# Design review: a nanobody against an oomycete peptidyl-prolyl isomerase

The target is a peptidyl-prolyl cis-trans isomerase from Oomycota; the sequence may be one domain of the full protein.

Target sequence: MADAAHVKKSERKVPEGWNRVESKSRPGEVYYVNKSTGEKTWKHSEMMSKANGKRKHEGDHKSKHHKEKKAKGSENDTVHVLHLLVKHAESRRPSSWRQETITRSKEVALQRLLGLRDQIVLAGMNKENEHAIRDKFEELAKVESDCSSAKRGGDLGPFGKGKMQQSFEKAAFALAVNELSEPVETESGVHIIFRLK

Starting nanobody sequence: EVQLQASGGGLVQAGGSLRLSCAASRSIFADYDVGWYRQAPGKQRELVASISINGNKNYPDSVKGRFAISRDNAENTVYLQMNSLKPEDTAVYYCNTDDPALTPFWGQGTQVTVSS

Structure prediction before any mutation:
Amino acid sequence: MADAAHVKKSERKVPEGWNRVESKSRPGEVYYVNKSTGEKTWKHSEMMSKANGKRKHEGDHKSKHHKEKKAKGSENDTVHVLHLLVKHAESRRPSSWRQETITRSKEVALQRLLGLRDQIVLAGMNKENEHAIRDKFEELAKVESDCSSAKRGGDLGPFGKGKMQQSFEKAAFALAVNELSEPVETESGVHIIFRLK
Amino acid sequence: EVQLQASGGGLVQAGGSLRLSCAASRSIFADYDVGWYRQAPGKQRELVASISINGNKNYPDSVKGRFAISRDNAENTVYLQMNSLKPEDTAVYYCNTDDPALTPFWGQGTQVTVSS
């Protein structure tokens, strides 16, 4: 039993009482639904923990340990991020509060985003402000982001898996706290992401 | 948890009108851009109207002048008024946002059928 947290990538069995469901909005992804309660989860390990119901490792520290302990491991199933979106003509809605019709190419949108990212990285070199990256990100998002979250500095609030577009979700969950992402493409456009929690 | 639900579809004669509604499970529409989309069998989903938080609206040429999007913050609802309907407007209609945290699934949509 020594295998602490495990990164799952093998084929998984589904215990009685649960169904595997293919996501309609996220092709190629599956989630699991409890037949009797309707509870949903994207994590196979969380489903297995709930299906077994007992024998959980409680009290172990989160270092190298598993998540269903009080679901503190399940806190790894949520993130809280800022994002900044630059749209382009191929975006699914090429319009924003900034510009009624967005005509720039994807390449131009990416260059614009990279320029904004450079400003954020540069601001982070100033050690007088321990929140310099976050503050600059929020500042630029408020004026430059094509997402309505611009009015909140790009703040999307906390969210779990299964709540957003696949490429965005993957990038957001891969970030460490206080990490700034590389550019991410979605149907909406090109993003950078900063993880708050 | 926020879910967006489109409703108000139905069968209508060509030249007629329908008003679709997009409701959220909690008050959000003052703070979020909203788009109406449609998907006919065998076609890709396409945008037919959008409204930004500052009131900017956008329509493709295929519906411009016939469709109008509006927002009623008191009712926490976004509407799509569809006038001068054509058989080509037959599709399932959906509402959604650009906010990644609010739009994990497209949902069921609402069927609009325009007979000639």

Every structure and every verdict on binding below was computed from modelled interfaces, and none was measured.

## CDR2, opposite the target's Arg93

Flag on arginine in place of Ser50: a possible affinity loss, and a large one by the prediction. Binder residues are numbered sequentially along the chain shown, which puts position 50 in CDR2. In the starting design, Ser50 hydrogen-bonded to the target's Arg93 and packed against it. The model gave no reliable placement for the new side chain, so the contacts cannot explain the result. Arginine is much longer than serine and also brings a positive charge towards another one; either could have counted against it. The starting design remained the incumbent.

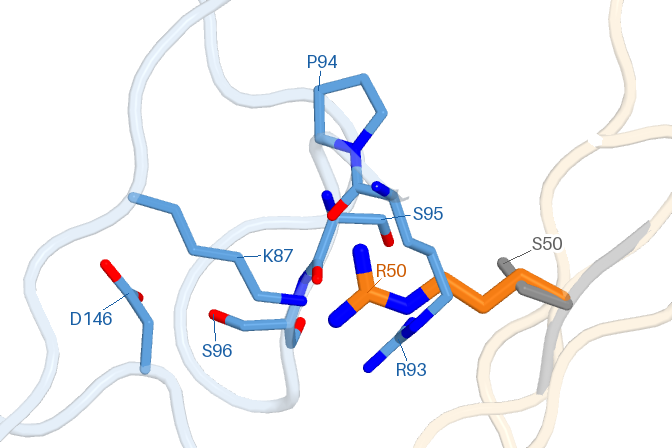
Arginine in place of Ser50 (new side chain orange, old one gray), laid onto the earlier design's pose, with the target's Lys87, Arg93, Pro94, Ser95, Ser96 and Asp146 in blue. Here and below, any dashes link polar atoms that lie close in one sampled model; the text follows the consensus of the predictions, so the two can differ.

With glutamine in place of Ser50, this binder was predicted to grip the target far worse. The substitution put a neutral, polar side chain at the same CDR2 position, where serine had both packed on the target's Arg93 and hydrogen-bonded to it. Again the modelled placement was too uncertain to read contacts from. Glutamine carries no charge, so charge repulsion cannot be the whole story at this position; extra size is the feature the two variants shared. The incumbent was unchanged.

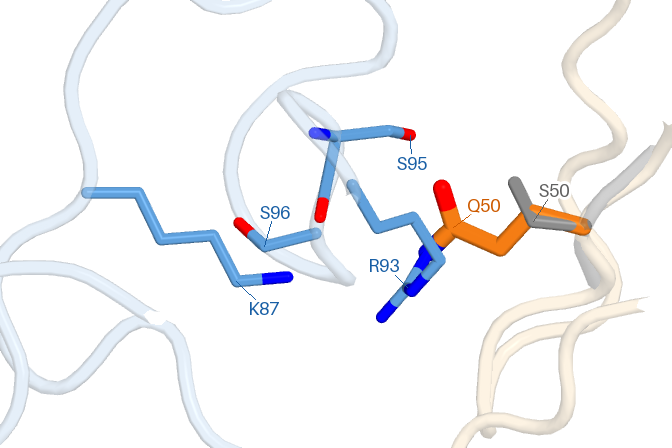
Glutamine in place of Ser50, laid onto the earlier design's pose, with the target's Lys87, Arg93, Ser95 and Ser96.

## CDR3, against the target's nonpolar patch

Checked in silico, valine in place of Ala101 looked like a binder upgrade. Position 101 lies in CDR3, where alanine had made only slight contact with the target's Leu156, Lys163 and Met164. Valine packed against Leu156, Met164 and Phe168, and its backbone formed a hydrogen bond with the backbone of the target's Gln165. The binder's pose shifted as well, and Thr103 gained a backbone-to-backbone hydrogen bond with the target's Lys163. A likely reason is that the larger nonpolar side chain covered more of a nonpolar surface. This variant became the incumbent, and Val101 was carried forward.

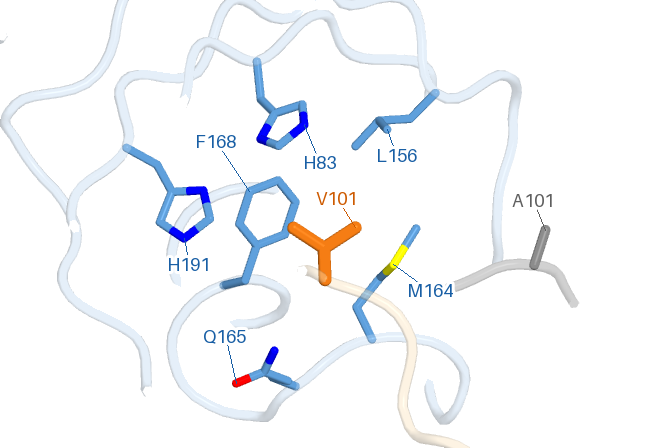
Valine in place of Ala101, with the old binder laid onto the new pose, near the target's His83, Leu156, Met164, Gln165, Phe168 and His191.

## The acidic end of CDR3

Leucine in place of Asp98 was a large loss for binding, according to the prediction. Asp98, near the start of CDR3, had formed a salt bridge with the target's Arg93 and packed on it. Leucine kept the packing but could not keep the salt bridge. The pose shifted too: Leu47 and Ser50 no longer packed on Arg93, and Asn56 lost its side-chain hydrogen bond to the backbone of the target's Ser96. The missing negative charge opposite an arginine probably mattered, though the contacts lost elsewhere may have contributed. Asp98 stayed in the incumbent.

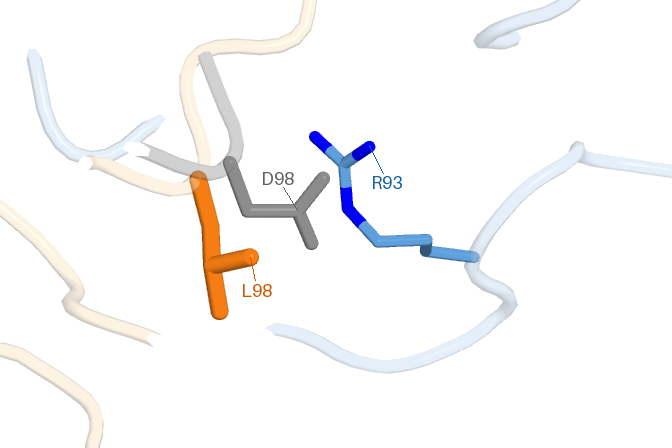
Leucine in place of Asp98, beside the target's Arg93.

## CDR1, near the target's Lys151

The next variant carried isoleucine in place of Asp31, and it was predicted to match the incumbent in binding the target. Asp31 sits in CDR1, where its side chain formed a salt bridge with the target's Lys151 while its backbone hydrogen-bonded to Ser148. Isoleucine, having no charge, lost the salt bridge; the backbone hydrogen bond remained. The even result suggests that the salt bridge contributed little overall in this setting. The substitution was not carried forward.

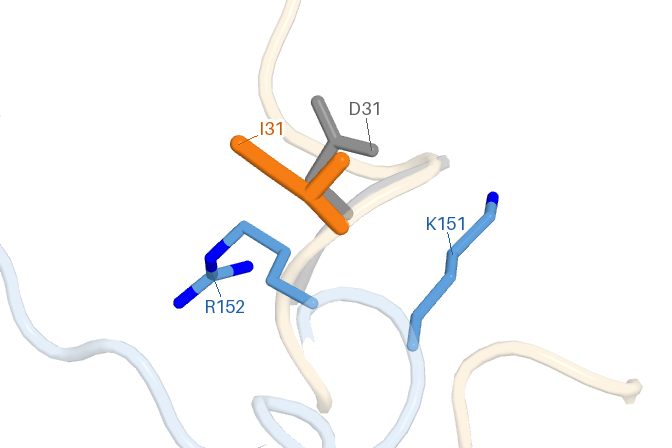
Isoleucine in place of Asp31, with the target's Lys151 and Arg152.

## CDR3, beside the target's Met164

Flag on phenylalanine in place of Leu102: a possible no-op for affinity. In the incumbent, this CDR3 leucine packed on the target's Met164. Phenylalanine packed on both Met164 and Lys163, but the pose shifted and the binder's Glu1 lost its salt bridge with that same Lys163. The gain in packing and the loss of the charged contact may have roughly cancelled out. Leu102 was retained.

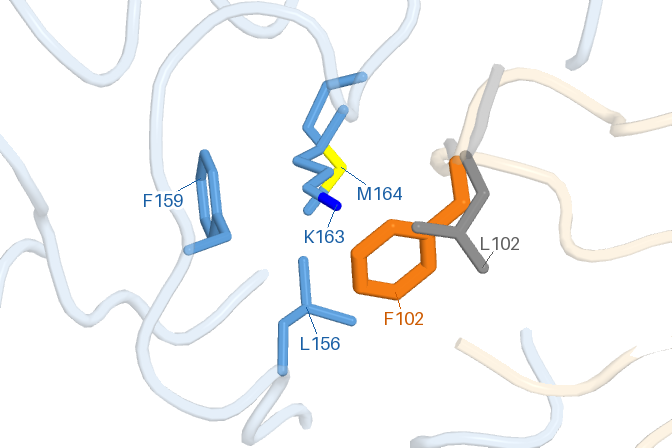
Phenylalanine in place of Leu102, near the target's Leu156, Phe159, Lys163 and Met164.

## CDR2, along the target's Ser96 to Glu100 stretch

With arginine in place of Asn54, this binder was expected to grip the target far worse. Asn54, in CDR2, had packed on the target's Trp97 while its side chain hydrogen-bonded to that residue's backbone. Arginine still packed on Trp97 but no longer made the hydrogen bond. Losing that polar contact is the plainest explanation, although a change this large may have had other causes that the contacts do not show. The incumbent kept Asn54.

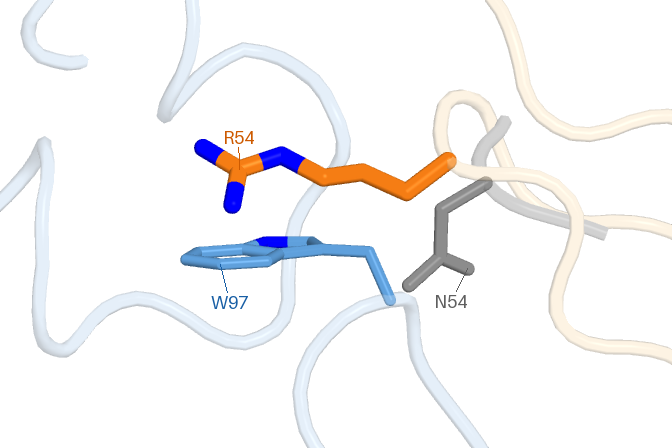
Arginine in place of Asn54, next to the target's Trp97.

Checked in silico, leucine in place of Ser52 looked like a severe binder downgrade. Serine at this CDR2 position had touched the target's Arg93, Ser96 and Trp97 only lightly. The model could not place the leucine reliably, so no contact accounts for the drop. One possibility is that there was little room here for a larger side chain. Ser52 remained in the incumbent.

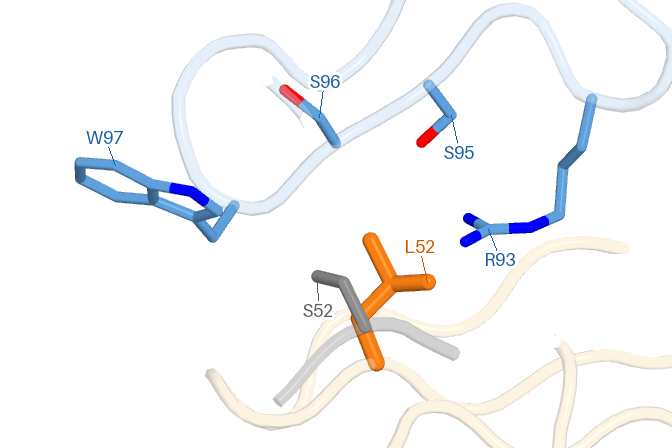
Leucine in place of Ser52, with the target's Arg93, Ser95, Ser96 and Trp97.

Glycine in place of Asn56 was a plain loss for binding, as modelled. Asn56, also in CDR2, had used its side chain to hydrogen-bond to the backbones of the target's Ser96 and Trp97, and it packed on Glu100. Glycine, which has no side chain to offer, held no lasting contact with the target. The pose shifted, with mixed effects. Asp31 now packed on Lys151, the backbone of Thr97 hydrogen-bonded to Arg92, and Pro100 packed on His83; against that, Asn58 stopped packing on Ser95, and Pro100 stopped packing on Leu85 and Cys147. The new contacts apparently did not make up for the lost asparagine side chain. The substitution was dropped.

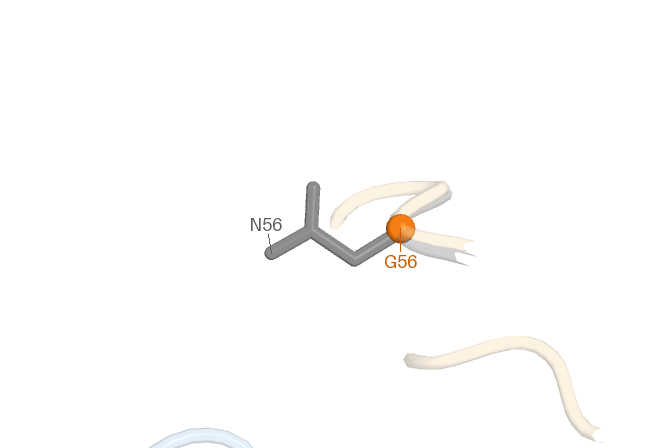
Glycine in place of Asn56, with the old binder laid onto the new pose; no target residue is close enough to be drawn.

## CDR3, alongside the target's Lys163 and Met164

The next variant carried isoleucine in place of Thr103, and it was predicted to outperform the incumbent in binding the target. Thr103, in CDR3, had a backbone-to-backbone hydrogen bond with the target's Lys163, and its side chain hydrogen-bonded to the backbone of Met164. Isoleucine kept the first bond, gave up the second, and packed on both Lys163 and Met164. Nonpolar packing seems to have been worth more here than the side chain's hydrogen bond. Ile103 joined Val101 in the new incumbent.

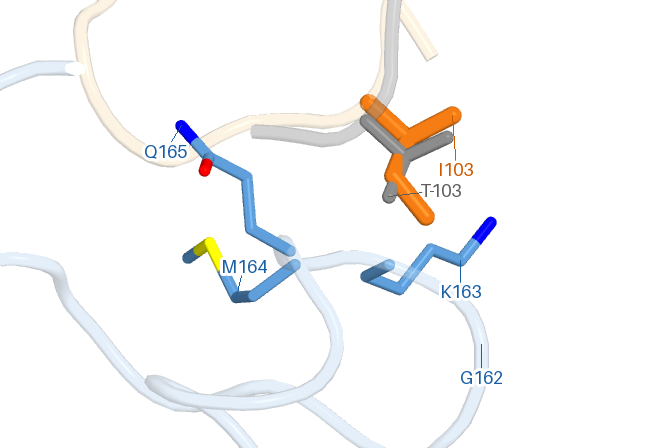
Isoleucine in place of Thr103, near the target's Gly162, Lys163, Met164 and Gln165.

## The far edge of CDR2

Flag on tyrosine in place of Asn58: a possible affinity gain. This residue lies towards the end of CDR2, where asparagine had packed only on the target's Ser95. Tyrosine spread its packing over Arg93, Pro94 and Ser95, and the backbone of the neighbouring Lys57 gained a hydrogen bond to the target's Glu100. A broad aromatic ring probably suited this surface by covering more of it. The variant became the incumbent, now with Tyr58.

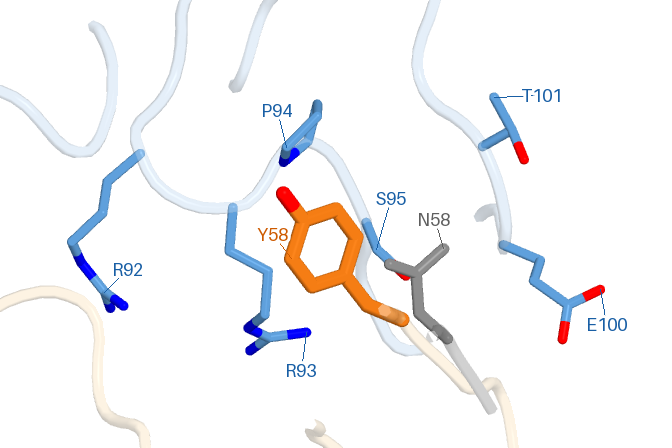
Tyrosine in place of Asn58, with the target's Arg92, Arg93, Pro94, Ser95, Glu100 and Thr101.

## Position 101 of CDR3

With tryptophan in place of Val101, this binder was predicted to grip the target worse. Valine had packed on the target's His83, Leu156, Met164 and Phe168, with a backbone-to-backbone hydrogen bond to Gln165. Tryptophan kept all of these and added packing on Phe159. The cost appeared elsewhere as the pose shifted: the backbone hydrogen bonds from Asp31 to Ser148 and from Lys57 to Glu100 were lost, and Tyr58 no longer packed on Arg93. The bulk of tryptophan may have pushed the rest of the binder out of its better position. Val101 stayed.

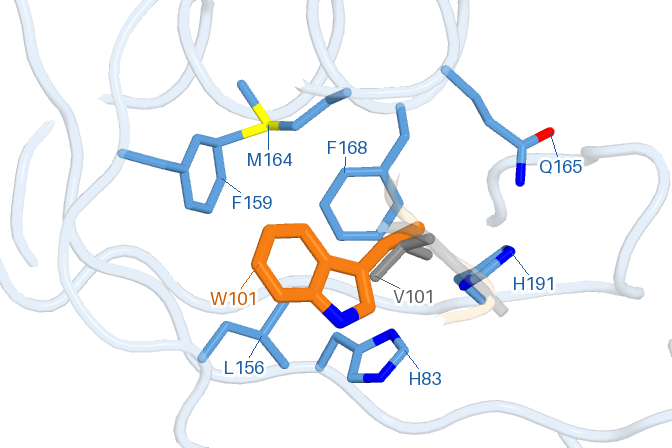
Tryptophan in place of Val101, near the target's His83, Leu156, Phe159, Met164, Gln165, Phe168 and His191.

## CDR2, from Pro94 back to Arg93

Checked in silico, glutamine in place of Tyr58 looked like a binder downgrade. Tyr58 had packed on the target's Arg93, Pro94 and Ser95. Glutamine packed only on Ser95, though its side chain hydrogen-bonded to the backbone of Glu100 and it formed another hydrogen bond to Thr101. The backbone hydrogen bond from Lys57 to Glu100 disappeared. The new polar contacts seem not to have replaced the packing of the aromatic ring. The incumbent kept Tyr58.

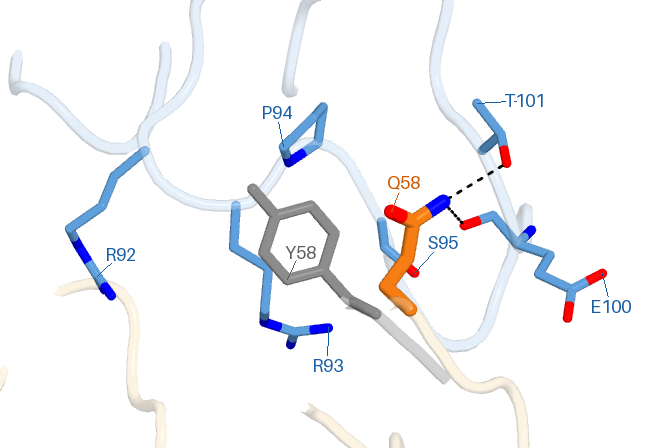
Glutamine in place of Tyr58, with the target's Arg92, Arg93, Pro94, Ser95, Glu100 and Thr101.

Glutamate in place of Ser52 was a large loss for binding, again by prediction. Ser52 had packed on the target's Trp97. Glutamate instead packed on Arg93 and formed a salt bridge with it, which might look attractive in isolation. However, the pose shifted, Ser50 lost both its hydrogen bond to Arg93 and its packing there, and the backbone of Asp31 lost its hydrogen bond to Ser148. The larger, charged side chain may have won its own contact at the expense of its neighbours'. Ser52 was kept.

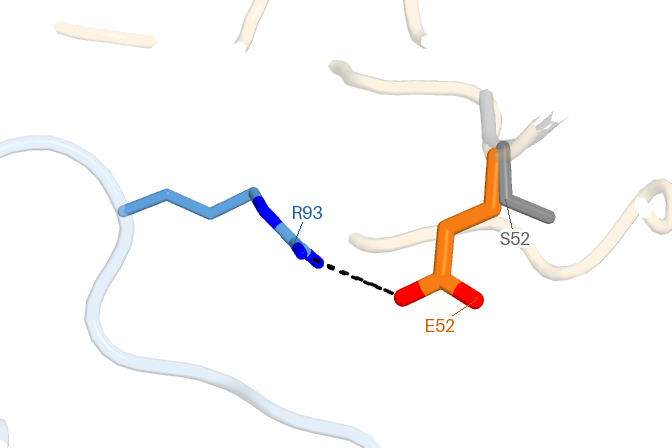
Glutamate in place of Ser52, with the old binder laid onto the new pose, beside the target's Arg93.

The next variant carried alanine in place of Ser50, and it was predicted to outperform the incumbent in binding the target. Ser50 had both hydrogen-bonded to the target's Arg93 and packed on it; alanine kept only the packing. The hydrogen bond was evidently not essential in the model, and a small, nonpolar side chain may simply have suited this close contact better. Ala50 was carried forward in the new incumbent.

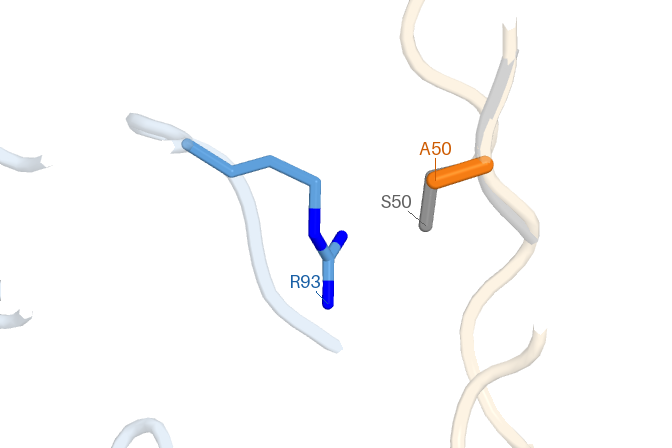
Alanine in place of Ser50, with the old binder laid onto the new pose, beside the target's Arg93.

Flag on tyrosine in place of Ser52: a possible affinity loss, predicted to be large. Serine had packed on the target's Trp97 alone. Tyrosine made many more contacts of its own, with hydrogen bonds to Arg93 and Ser95 and packing on Arg93, Ser95, Ser96 and Trp97. Yet the pose shifted, and Asp33 lost both its salt bridge with Arg93 and its packing there. The backbone of Asp31 exchanged its hydrogen bond to Ser148 for one to Arg152. As with glutamate, a larger side chain seems to have displaced contacts that mattered more. The incumbent stood, with Ser52 in place.

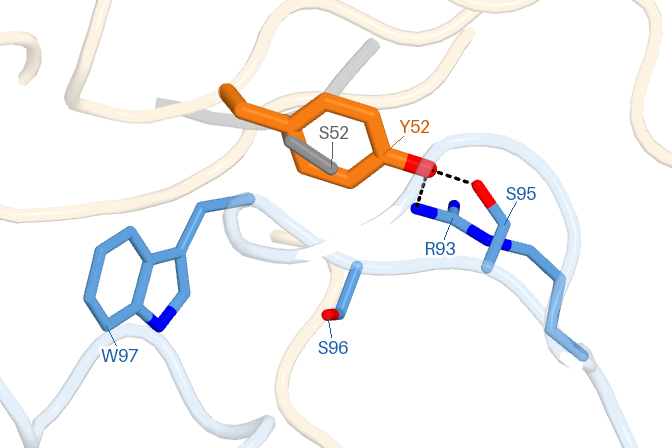
Tyrosine in place of Ser52, with the target's Arg93, Ser95, Ser96 and Trp97.

## The resulting design

The overall best design carried four substitutions: alanine in place of Ser50, tyrosine in place of Asn58, valine in place of Ala101 and isoleucine in place of Thr103. It was predicted to bind far better than the starting design, with a confidently modelled interface.

Final nanobody sequence: EVQLQASGGGLVQAGGSLRLSCAASRSIFADYDVGWYRQAPGKQRELVAAISINGNKYYPDSVKGRFAISRDNAENTVYLQMNSLKPEDTAVYYCNTDDPVLIPFWGQGTQVTVSS

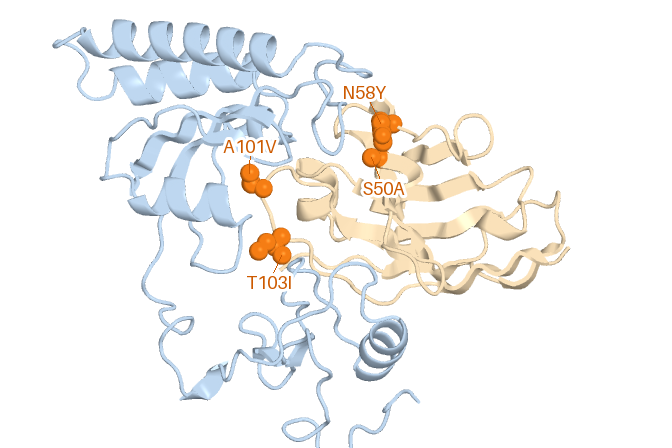
The whole final complex, with the target in pale blue, the binder in pale orange and the side chains that differ from the start shown as orange spheres.

## What this target wants from a binder

The predictions favored two kinds of surface on the binder: acidic and closely fitted around the target's Arg93, and nonpolar against Leu156, Met164 and Phe168. Around Arg93, Asp98 appeared important, since leucine there was costly. Asp33 also formed a salt bridge with Arg93 in the final model, but it was never varied, so its value is only inferred.

CDR2 called for small side chains at positions 50 and 52. Alanine was preferred over serine at 50, while arginine and glutamine fared badly. At 52, serine outdid leucine, glutamate and tyrosine, whose chemistry differs but which are all larger. Asparagine was favored at 54 and 56, where its side chain hydrogen-bonded to the target's backbone, although only one alternative was tried at each. At 58, tyrosine's broad packing was favored over both asparagine and glutamine.

In CDR3, position 101 favored a mid-sized nonpolar side chain: valine was better than alanine, and tryptophan was too much. Isoleucine suited position 103. Positions 31 and 102 looked more tolerant, each on the evidence of a single substitution.

What the predictions advise against is bulk at positions 50 and 52, loss of the acid at 98, and judging a substitution by its own new contacts alone. Several variants gained contacts at the changed residue and still scored worse in the model, often as contacts elsewhere were lost.